# Antibody replacements against a Bacillus helix-turn-helix transcriptional regulator

Target sequence: MLNIEDRYLLHMQLTKQRKMKIKEIAESVYRTPSLISRYFNGKCNVSAEVENALVNLNKDTPGI

Starting Fv, with heavy (HC) and light (LC) chains each numbered sequentially: VH: QVQLLESGGGLVQPGGSLRLSCAASGFTFSFFYMSWVRQAPGKGLEWVSGINSKPPSTYYADSVKGRFTISRDNSKNTLYLQMNSLRAEDTAVYYCARLGYGLDDYILLDYWGQGTLVTVSS VL: QSVLTQPPSASGTPGQRVTISCSGSSSNIGSNDVSWYQQLPGTAPKLLIYKNNNRPSGVPDRFSGSKSGTSASLAISGLQSEDEADYYCSADGSKPYSDVFGGGTKLTVL

Here is the predicted structure of the unmutated complex.
């Protein structure tokens, strides 16, 4: 599980750098916006597979 | 209680330099992306610059790029704006602001300082 | 220069409902949520509305917002003398981490 600081950084990078809305982030990992929002706020955890999928959204190569 | 206190404003001649500071307290400063936003007298707000915490990456409005440098010292809980090659149009109140999400799950500029006045005049 | 367009002034009498418009483009308001800031005379801006119509704790429910297409609106019902302030709309800009703001609307309570 990412700590609360790393969750904040991931959330900020996906929304402010990648311009993804929470709804789009949640859809990309097949979860509800409420669950993903609570995860970023440190109010719940998700499975390691969901967390890795969230991290991988931020690793996509722009352009190709 | 979140507090942001700007300082270092003053009167400076065109072409001059000035360094603004923003002292942060009441939150884990090193955690947050921080921004500078300015307001010219009688005018609206303009985003100037921002800095990420980890890794420290910097972002600038086109109007200040190449002249202004944002930085931070996480050990001192302080945000900086180095302003070089100042112009009359840089005259403004400069606000320090935090990009937070203490408002539910939404990331926005949630806390602002009181501002510091920079006047660029001959 | 402001990226978002607001009327420079608005006015109303106590108890009235006033609306303030904010016009943008597909790259800002059309793609992103809108925030509103209140700036009382001589003070820093304070967050008033976020995510188009959400109020932070401590903001009265007579303040509301809406968004349609590339435009947004702030509504103030039951206008009070302390509502006399400048109001700014804001959205994410097209650049990473950038914000765009309206030019501001000076609200006068008559």
């Amino acid at each position: 599980m990412l700590n609360i600081e790393d969750r904040y950084l991931l959330h900020m990078q996906l929304t402010k750098q990648r311009k993804m809305k929470i709804k789009e982030i949640a859809e990309s990992v097949y979860r509800t916006p409420s669950l993903i929002s609570r995860y970023f706020n440190g109010k719940c955890n998700v499975s390691a597979e969901v967390e890795n999928a969230l991290v991988n959204l931020n690793k996509d190569t722009p352009g190709i | 209680q979140v507090q942001l206190l700007e300082s270092g404003g003053g009167l400076v001649q065109p072409g001059g330099s000035l360094r603004l500071s923003c002292a942060a307290s009441g939150f884990t400063f090193s955690f947050f992306y921080m921004s500078w936003v300015r307001q010219a007298p009688g005018k609206g707000l303009e985003w100037v610059s921002g800095i990420n915490s980890k890794p420290p990456s910097t972002y600038y409005a086109d109007s200040v790029k190449g002249r202004f440098t944002i930085s931070r010292d996480n050990s001192k809980n302080t945000l900086y704006l180095q302003m070089n090659s100042l112009r009359a149009e840089d005259t403004a109140v400069y606000y320090c602001a935090r990009l937070g999400y203490g408002l539910d799950d939404y990331i926005l500029l949630d806390y602002w300082g009181q501002g510091t006045l920079v006047t660029v005049s001959s | 220069q402001s990226v978002l367009t607001q009327p420079p002034s608005a006015s109303g009498t106590p108890g009235q409902r006033v609306t303030i418009s904010c016009s943008g483009s597909s790259s800002n308001i059309g793609s992103n949520d809108v925030s509103w800031y209140q700036q009382l005379p001589g003070t820093a801006p304070k967050l008033l509305i976020y995510k188009n119509n959400n109020r932070p704790s401590g903001v009265p429910d007579r303040f509301s917002g809406s968004k349609s297409g590339t435009s947004a609106s702030l509504a103030i019902s039951g206008l009070q003398s302390e509502d006399e302030a400048d109001y700014y709309c804001s959205a994410d800009g097209s650049k990473p981490y950038s914000d765009v703001f309206g030019g501001g609307t000076k609200l006068t309570v008559l």

All structures and binding outcomes here are predictions from a modelled interface, not measurements.

## Round 1: HC Asn52Glu and LC Ser94Asp

HC Asn52, in CDR-H2, grazes target Leu9, Met12 and Gln13, while LC Ser94, in CDR-L3, brushes Lys19. The pair is predicted to strengthen binding and becomes the reference for comparison. HC Glu52 packs against Leu9, perhaps through its longer reach, while LC Asp94 stays peripheral. Elsewhere, HC Asp105 gains a salt bridge to target Lys43.

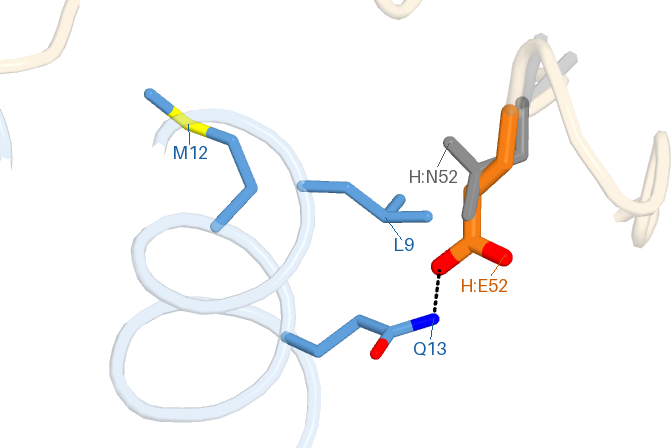
HC Asn52Glu near Leu9, Met12 and Gln13, with the old side chain gray, the new one orange and target residues blue. Dashes in these pictures mark polar contacts in a single prediction; the text goes by what most predictions agree on, which may be fewer bonds.

## Round 2: HC Leu99Trp and LC Pro96His

HC Leu99, in CDR-H3, contacts target Met12 and Lys16 and makes a backbone hydrogen bond to Tyr8. LC Pro96 rests on Gln17. Predicted binding is much weaker, and the reference stands. No reliable pose emerges; tryptophan may crowd the helix, or losing proline may loosen CDR-L3.

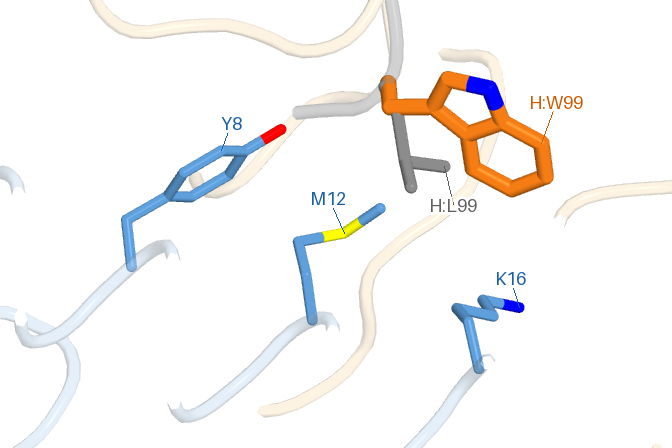
HC Leu99Trp with target Tyr8, Met12 and Lys16.

## Round 3: HC Phe32Tyr and HC Glu52Gln

HC Phe32, in CDR-H1, lies against target Tyr8, and HC Glu52 against Leu9. The modelled interface deteriorates sharply, so neither replacement is kept. With the pose uncertain, the effects of the added hydroxyl and the lost charge cannot be separated.

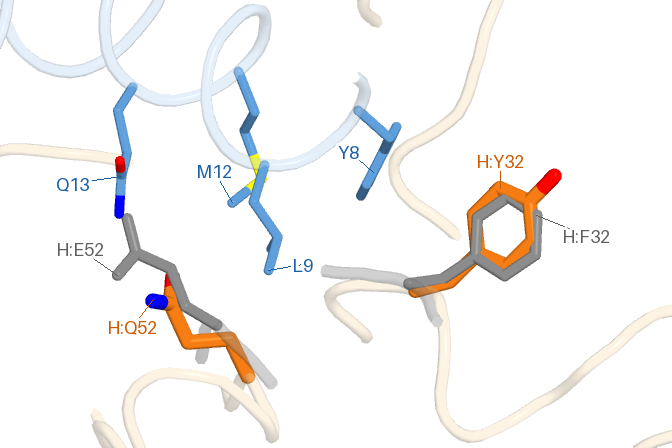
HC Glu52Gln and HC Phe32Tyr with target Tyr8, Leu9, Met12 and Gln13.

## Round 4: HC Phe32Tyr and LC Asn32Asp

HC Phe32 contacts target Tyr8, while LC Asn32, in CDR-L1, hydrogen-bonds to Lys21. This variant is a far poorer predicted binder and is dropped. Again there is no dependable pose. The shared tyrosine is suspect, possibly because its hydroxyl fits badly, but it is never tested alone.

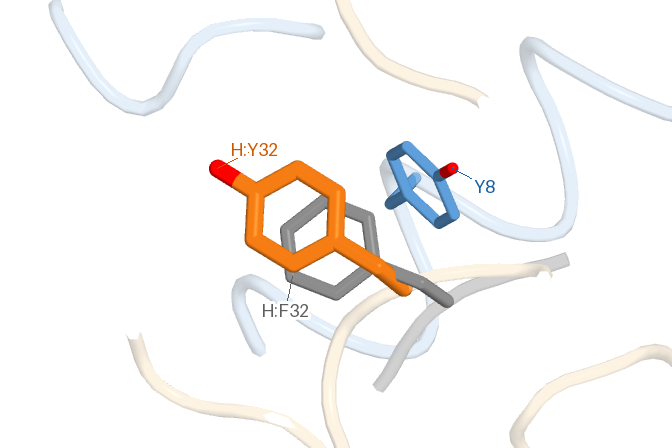
HC Phe32Tyr beside target Tyr8.

## Round 5: HC Phe31Ile and LC Tyr97Phe

HC Phe31 covers target Ile4, Glu5 and Tyr8. LC Tyr97 packs against Met12, Lys16 and Gln17, with a backbone-to-backbone hydrogen bond to Lys16. A large predicted loss leaves the reference unchanged. The binder cannot be placed confidently; branched isoleucine may fit poorly, or the tyrosine hydroxyl may matter.

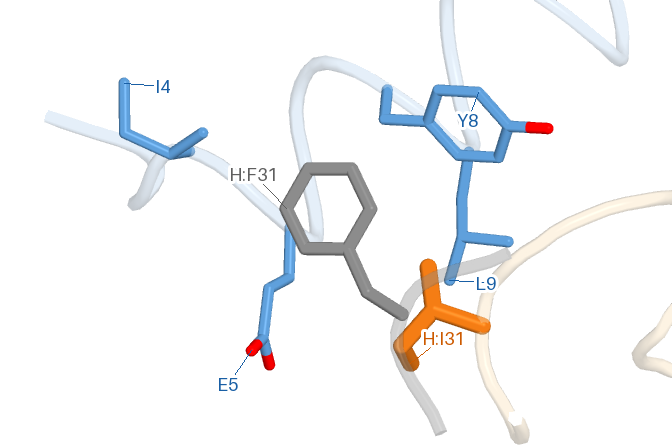
HC Phe31Ile with target Ile4, Glu5, Tyr8 and Leu9.

## Round 6: HC Phe31Met and HC Ile107Leu

HC Phe31 touches target Ile4, Glu5 and Tyr8, and HC Ile107 touches His11, Met12, Thr15 and Lys16. Predicted binding is essentially unchanged, and the reference is retained. HC Met31 keeps all the ring's partners, suggesting that a long nonpolar chain can serve here. HC Leu107 packs against Tyr8, His11 and Met12, with a backbone hydrogen bond to Lys16.

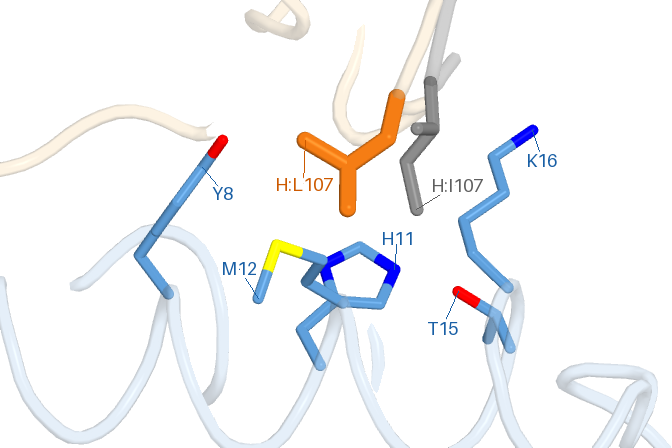
HC Ile107Leu among target Tyr8, His11, Met12, Thr15 and Lys16.

## Round 7: HC Tyr33Val and LC Asp94Ser

HC Tyr33 makes only a backbone hydrogen bond to target Tyr8, and LC Asp94, here returned to serine, skims Lys19. The modelled interface improves, giving a new reference. HC Val33 keeps the bond and adds packing against Tyr8 and Met12, so a compact hydrophobic group plausibly fits better. LC Ser94 remains marginal, but LC Asp92 and LC Ser98 now engage Lys19, and HC Tyr59 reaches Gln17.

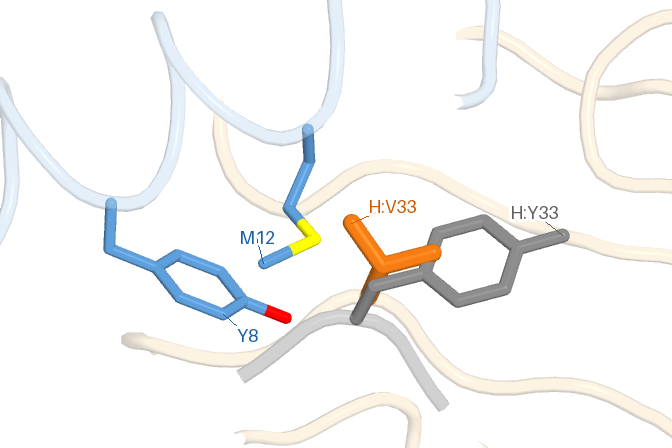
HC Tyr33Val with target Tyr8 and Met12.

## Round 8: HC Phe31Ala and HC Leu99Ile

HC Phe31 spans target Ile4, Glu5 and Tyr8, while HC Leu99 packs against Met12 and Lys16. The combination is predicted to weaken binding and is discarded. HC Ala31 reaches only Glu5, and HC Ile99 retains just the backbone bond to Tyr8. Lost hydrophobic packing at both sites is the likely cost.

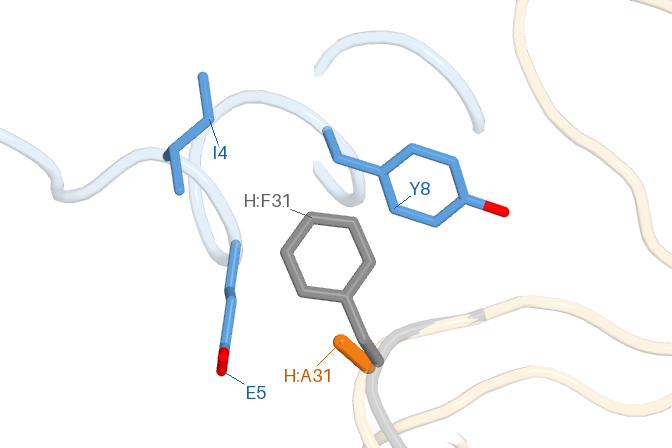
HC Phe31Ala with target Ile4, Glu5 and Tyr8.

## Round 9: LC Ser94Glu and LC Tyr97Trp

LC Ser94 hardly meets target Lys19, whereas LC Tyr97 lies across Met12, Lys16 and Gln17. Predicted binding is far weaker, and both replacements are set aside. There is no trustworthy pose, though the larger indole may overfill its site.

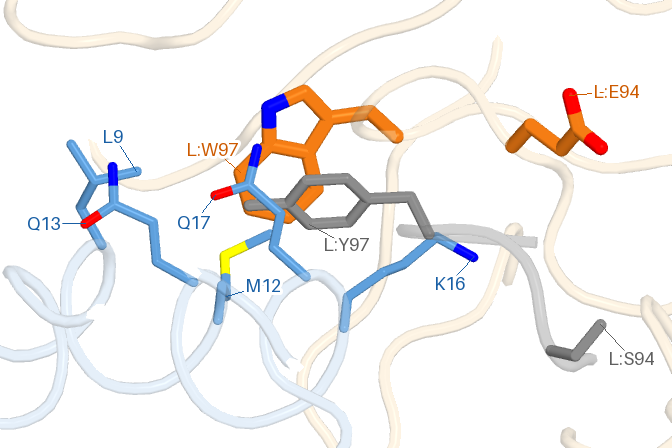
LC Tyr97Trp and LC Ser94Glu with target Leu9, Met12, Gln13, Lys16 and Gln17.

## Round 10: HC Leu99Ile and HC Tyr101Phe

HC Leu99 contacts target Tyr8, Met12 and Lys16. HC Tyr101 packs against Tyr8, His11, Met12 and Asn41, and hydrogen-bonds to His11. The result is a large predicted loss, so the reference holds. HC Phe101 loses that bond and the Asn41 contact, HC Ile99 only grazes Met12, and HC Phe32 and HC Val33 release Tyr8. Both the missing hydroxyl and isoleucine's earlier branching may contribute.

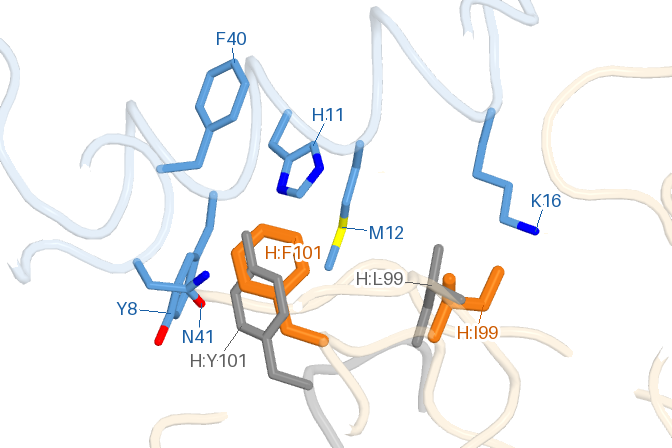
HC Tyr101Phe and HC Leu99Ile with target Tyr8, His11, Met12, Lys16, Phe40 and Asn41.

## Round 11: HC Lys54Asn and HC Ile107Phe

HC Lys54 forms a salt bridge with target Glu5 in this reference, and HC Ile107 sits against His11, Met12 and Lys16. The modelled interface deteriorates greatly, and the variant is abandoned. Without a credible pose, lost charge pairing and excess bulk both remain possible causes.

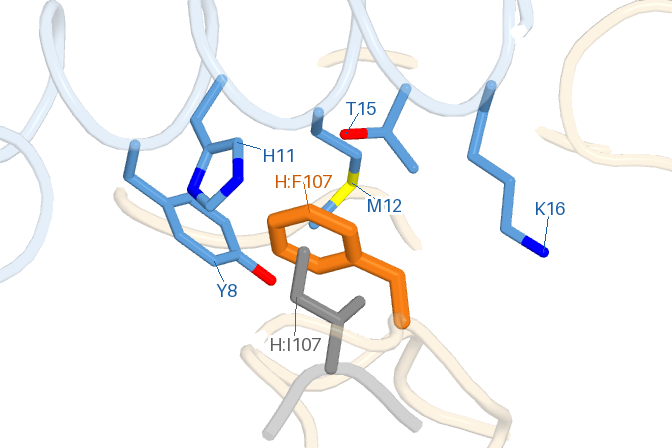
HC Ile107Phe among target Tyr8, His11, Met12, Thr15 and Lys16.

## Round 12: HC Asp105Thr and HC Ile107Pro

HC Asp105 touches target Asn41 and forms a salt bridge with Lys43, while HC Ile107 contacts His11, Met12 and Lys16. This design is a better predicted binder and becomes the reference. HC Thr105 gives up the salt bridge but packs against Ser37 and Asn41, hydrogen-bonding to the latter. HC Pro107 keeps isoleucine's partners and may stiffen CDR-H3. Either could account for the gain.

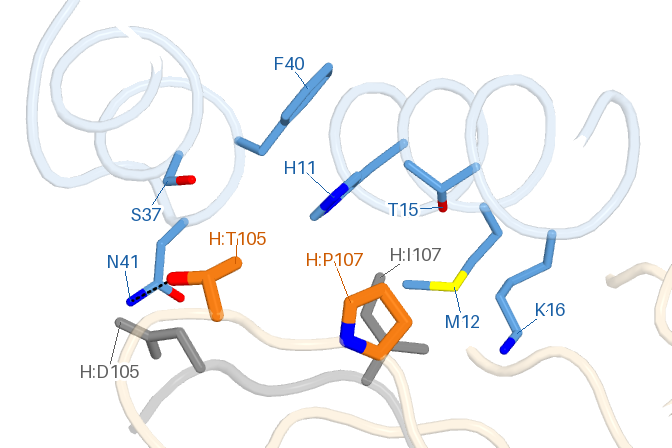
HC Ile107Pro and HC Asp105Thr with target His11, Met12, Lys16, Ser37 and Asn41.

## Round 13: HC Ser53Thr and LC Gly93Asp

HC Ser53 brushes target Leu9, and LC Gly93 makes a backbone hydrogen bond to Lys19. Predicted binding stays about level, so the reference remains. Both contacts persist, probably because neither depends much on the side chain. Elsewhere, LC Asp99 gains a salt bridge to Lys16, while LC Tyr97 loses Met12.

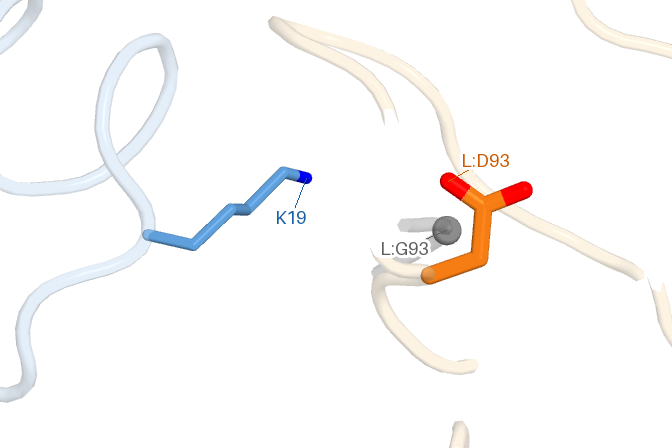
LC Gly93Asp beside target Lys19.

## Round 14: HC Asp104Gly and HC Pro107Arg

HC Asp104 skims target Ser37, and HC Pro107 nestles against His11, Met12 and Lys16. The pair is predicted to weaken binding severely and is not kept. No convincing pose results. Arginine may be repelled by Lys16, and both replacements could make the loop more flexible.

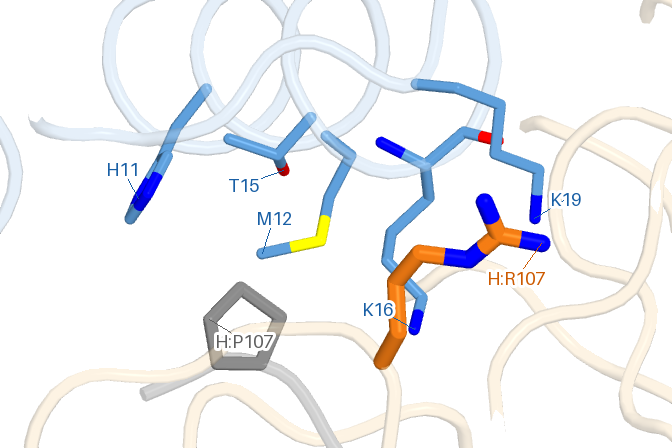
HC Pro107Arg, overlaid on the reference pose, with target His11, Met12, Thr15, Lys16 and Lys19.

## Round 15: HC Glu52Asp and LC Tyr97Trp

HC Glu52 packs against target Leu9 and hydrogen-bonds to Gln13, while LC Tyr97 contacts Met12, Lys16 and Gln17. The variant is a much poorer predicted binder and is dropped. Its pose is unreliable. Tryptophan is suspect, as in round 9, but the shorter aspartate might also fall short of Gln13.

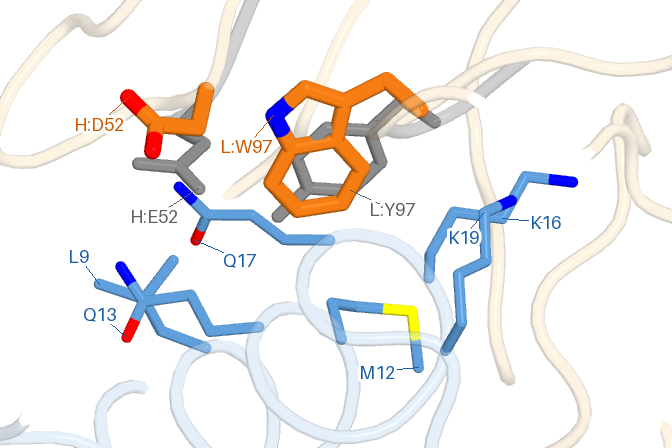
LC Tyr97Trp and HC Glu52Asp with target Leu9, Met12, Gln13, Lys16, Gln17 and Lys19.

## The resulting design and the target's preferences

The best design comes from round 12 and carries HC Tyr33Val, Asn52Glu, Asp105Thr and Ile107Pro. Its interface is confidently modelled, and its predicted binding is far stronger than the starting design's.

Final sequence: VH: QVQLLESGGGLVQPGGSLRLSCAASGFTFSFFVMSWVRQAPGKGLEWVSGIESKPPSTYYADSVKGRFTISRDNSKNTLYLQMNSLRAEDTAVYYCARLGYGLDTYPLLDYWGQGTLVTVSS VL: QSVLTQPPSASGTPGQRVTISCSGSSSNIGSNDVSWYQQLPGTAPKLLIYKNNNRPSGVPDRFSGSKSGTSASLAISGLQSEDEADYYCSADGSKPYSDVFGGGTKLTVL

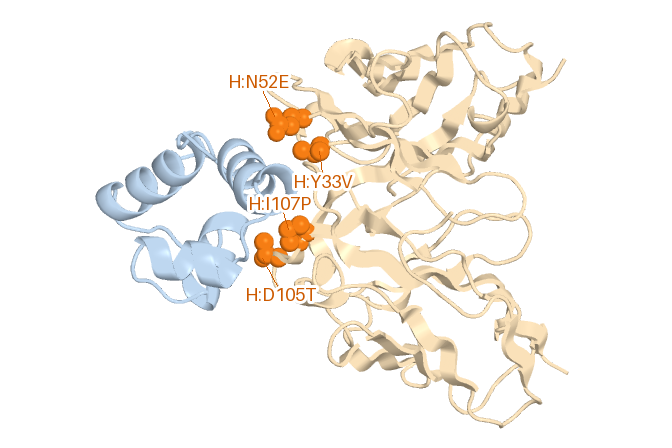
The final complex, with the target pale blue, the binder pale orange and side chains that differ from the start as orange spheres.

The predictions favor close nonpolar packing along the target helix bearing Tyr8, His11, Met12 and Lys16. That means phenylalanine or methionine at HC 31, phenylalanine at HC 32, compact residues at HC 33 and 107, leucine at HC 99, and tyrosines at HC 101 and LC 97.

Around this core, they favor polar partners: HC Glu52 for target Gln13, HC Lys54 for Glu5 or Asp6, HC Thr105 for Asn41, and LC Asp92 for Lys16 and Lys19. Light-chain backbone bonds also hold Lys19 and Lys21.

They disfavor bulkier residues at HC 99, HC 107 and LC 97, alanine or isoleucine at HC 31, isoleucine at HC 99, and phenylalanine–tyrosine exchanges in the core. Because every replacement comes paired with another, these individual preferences remain inferences.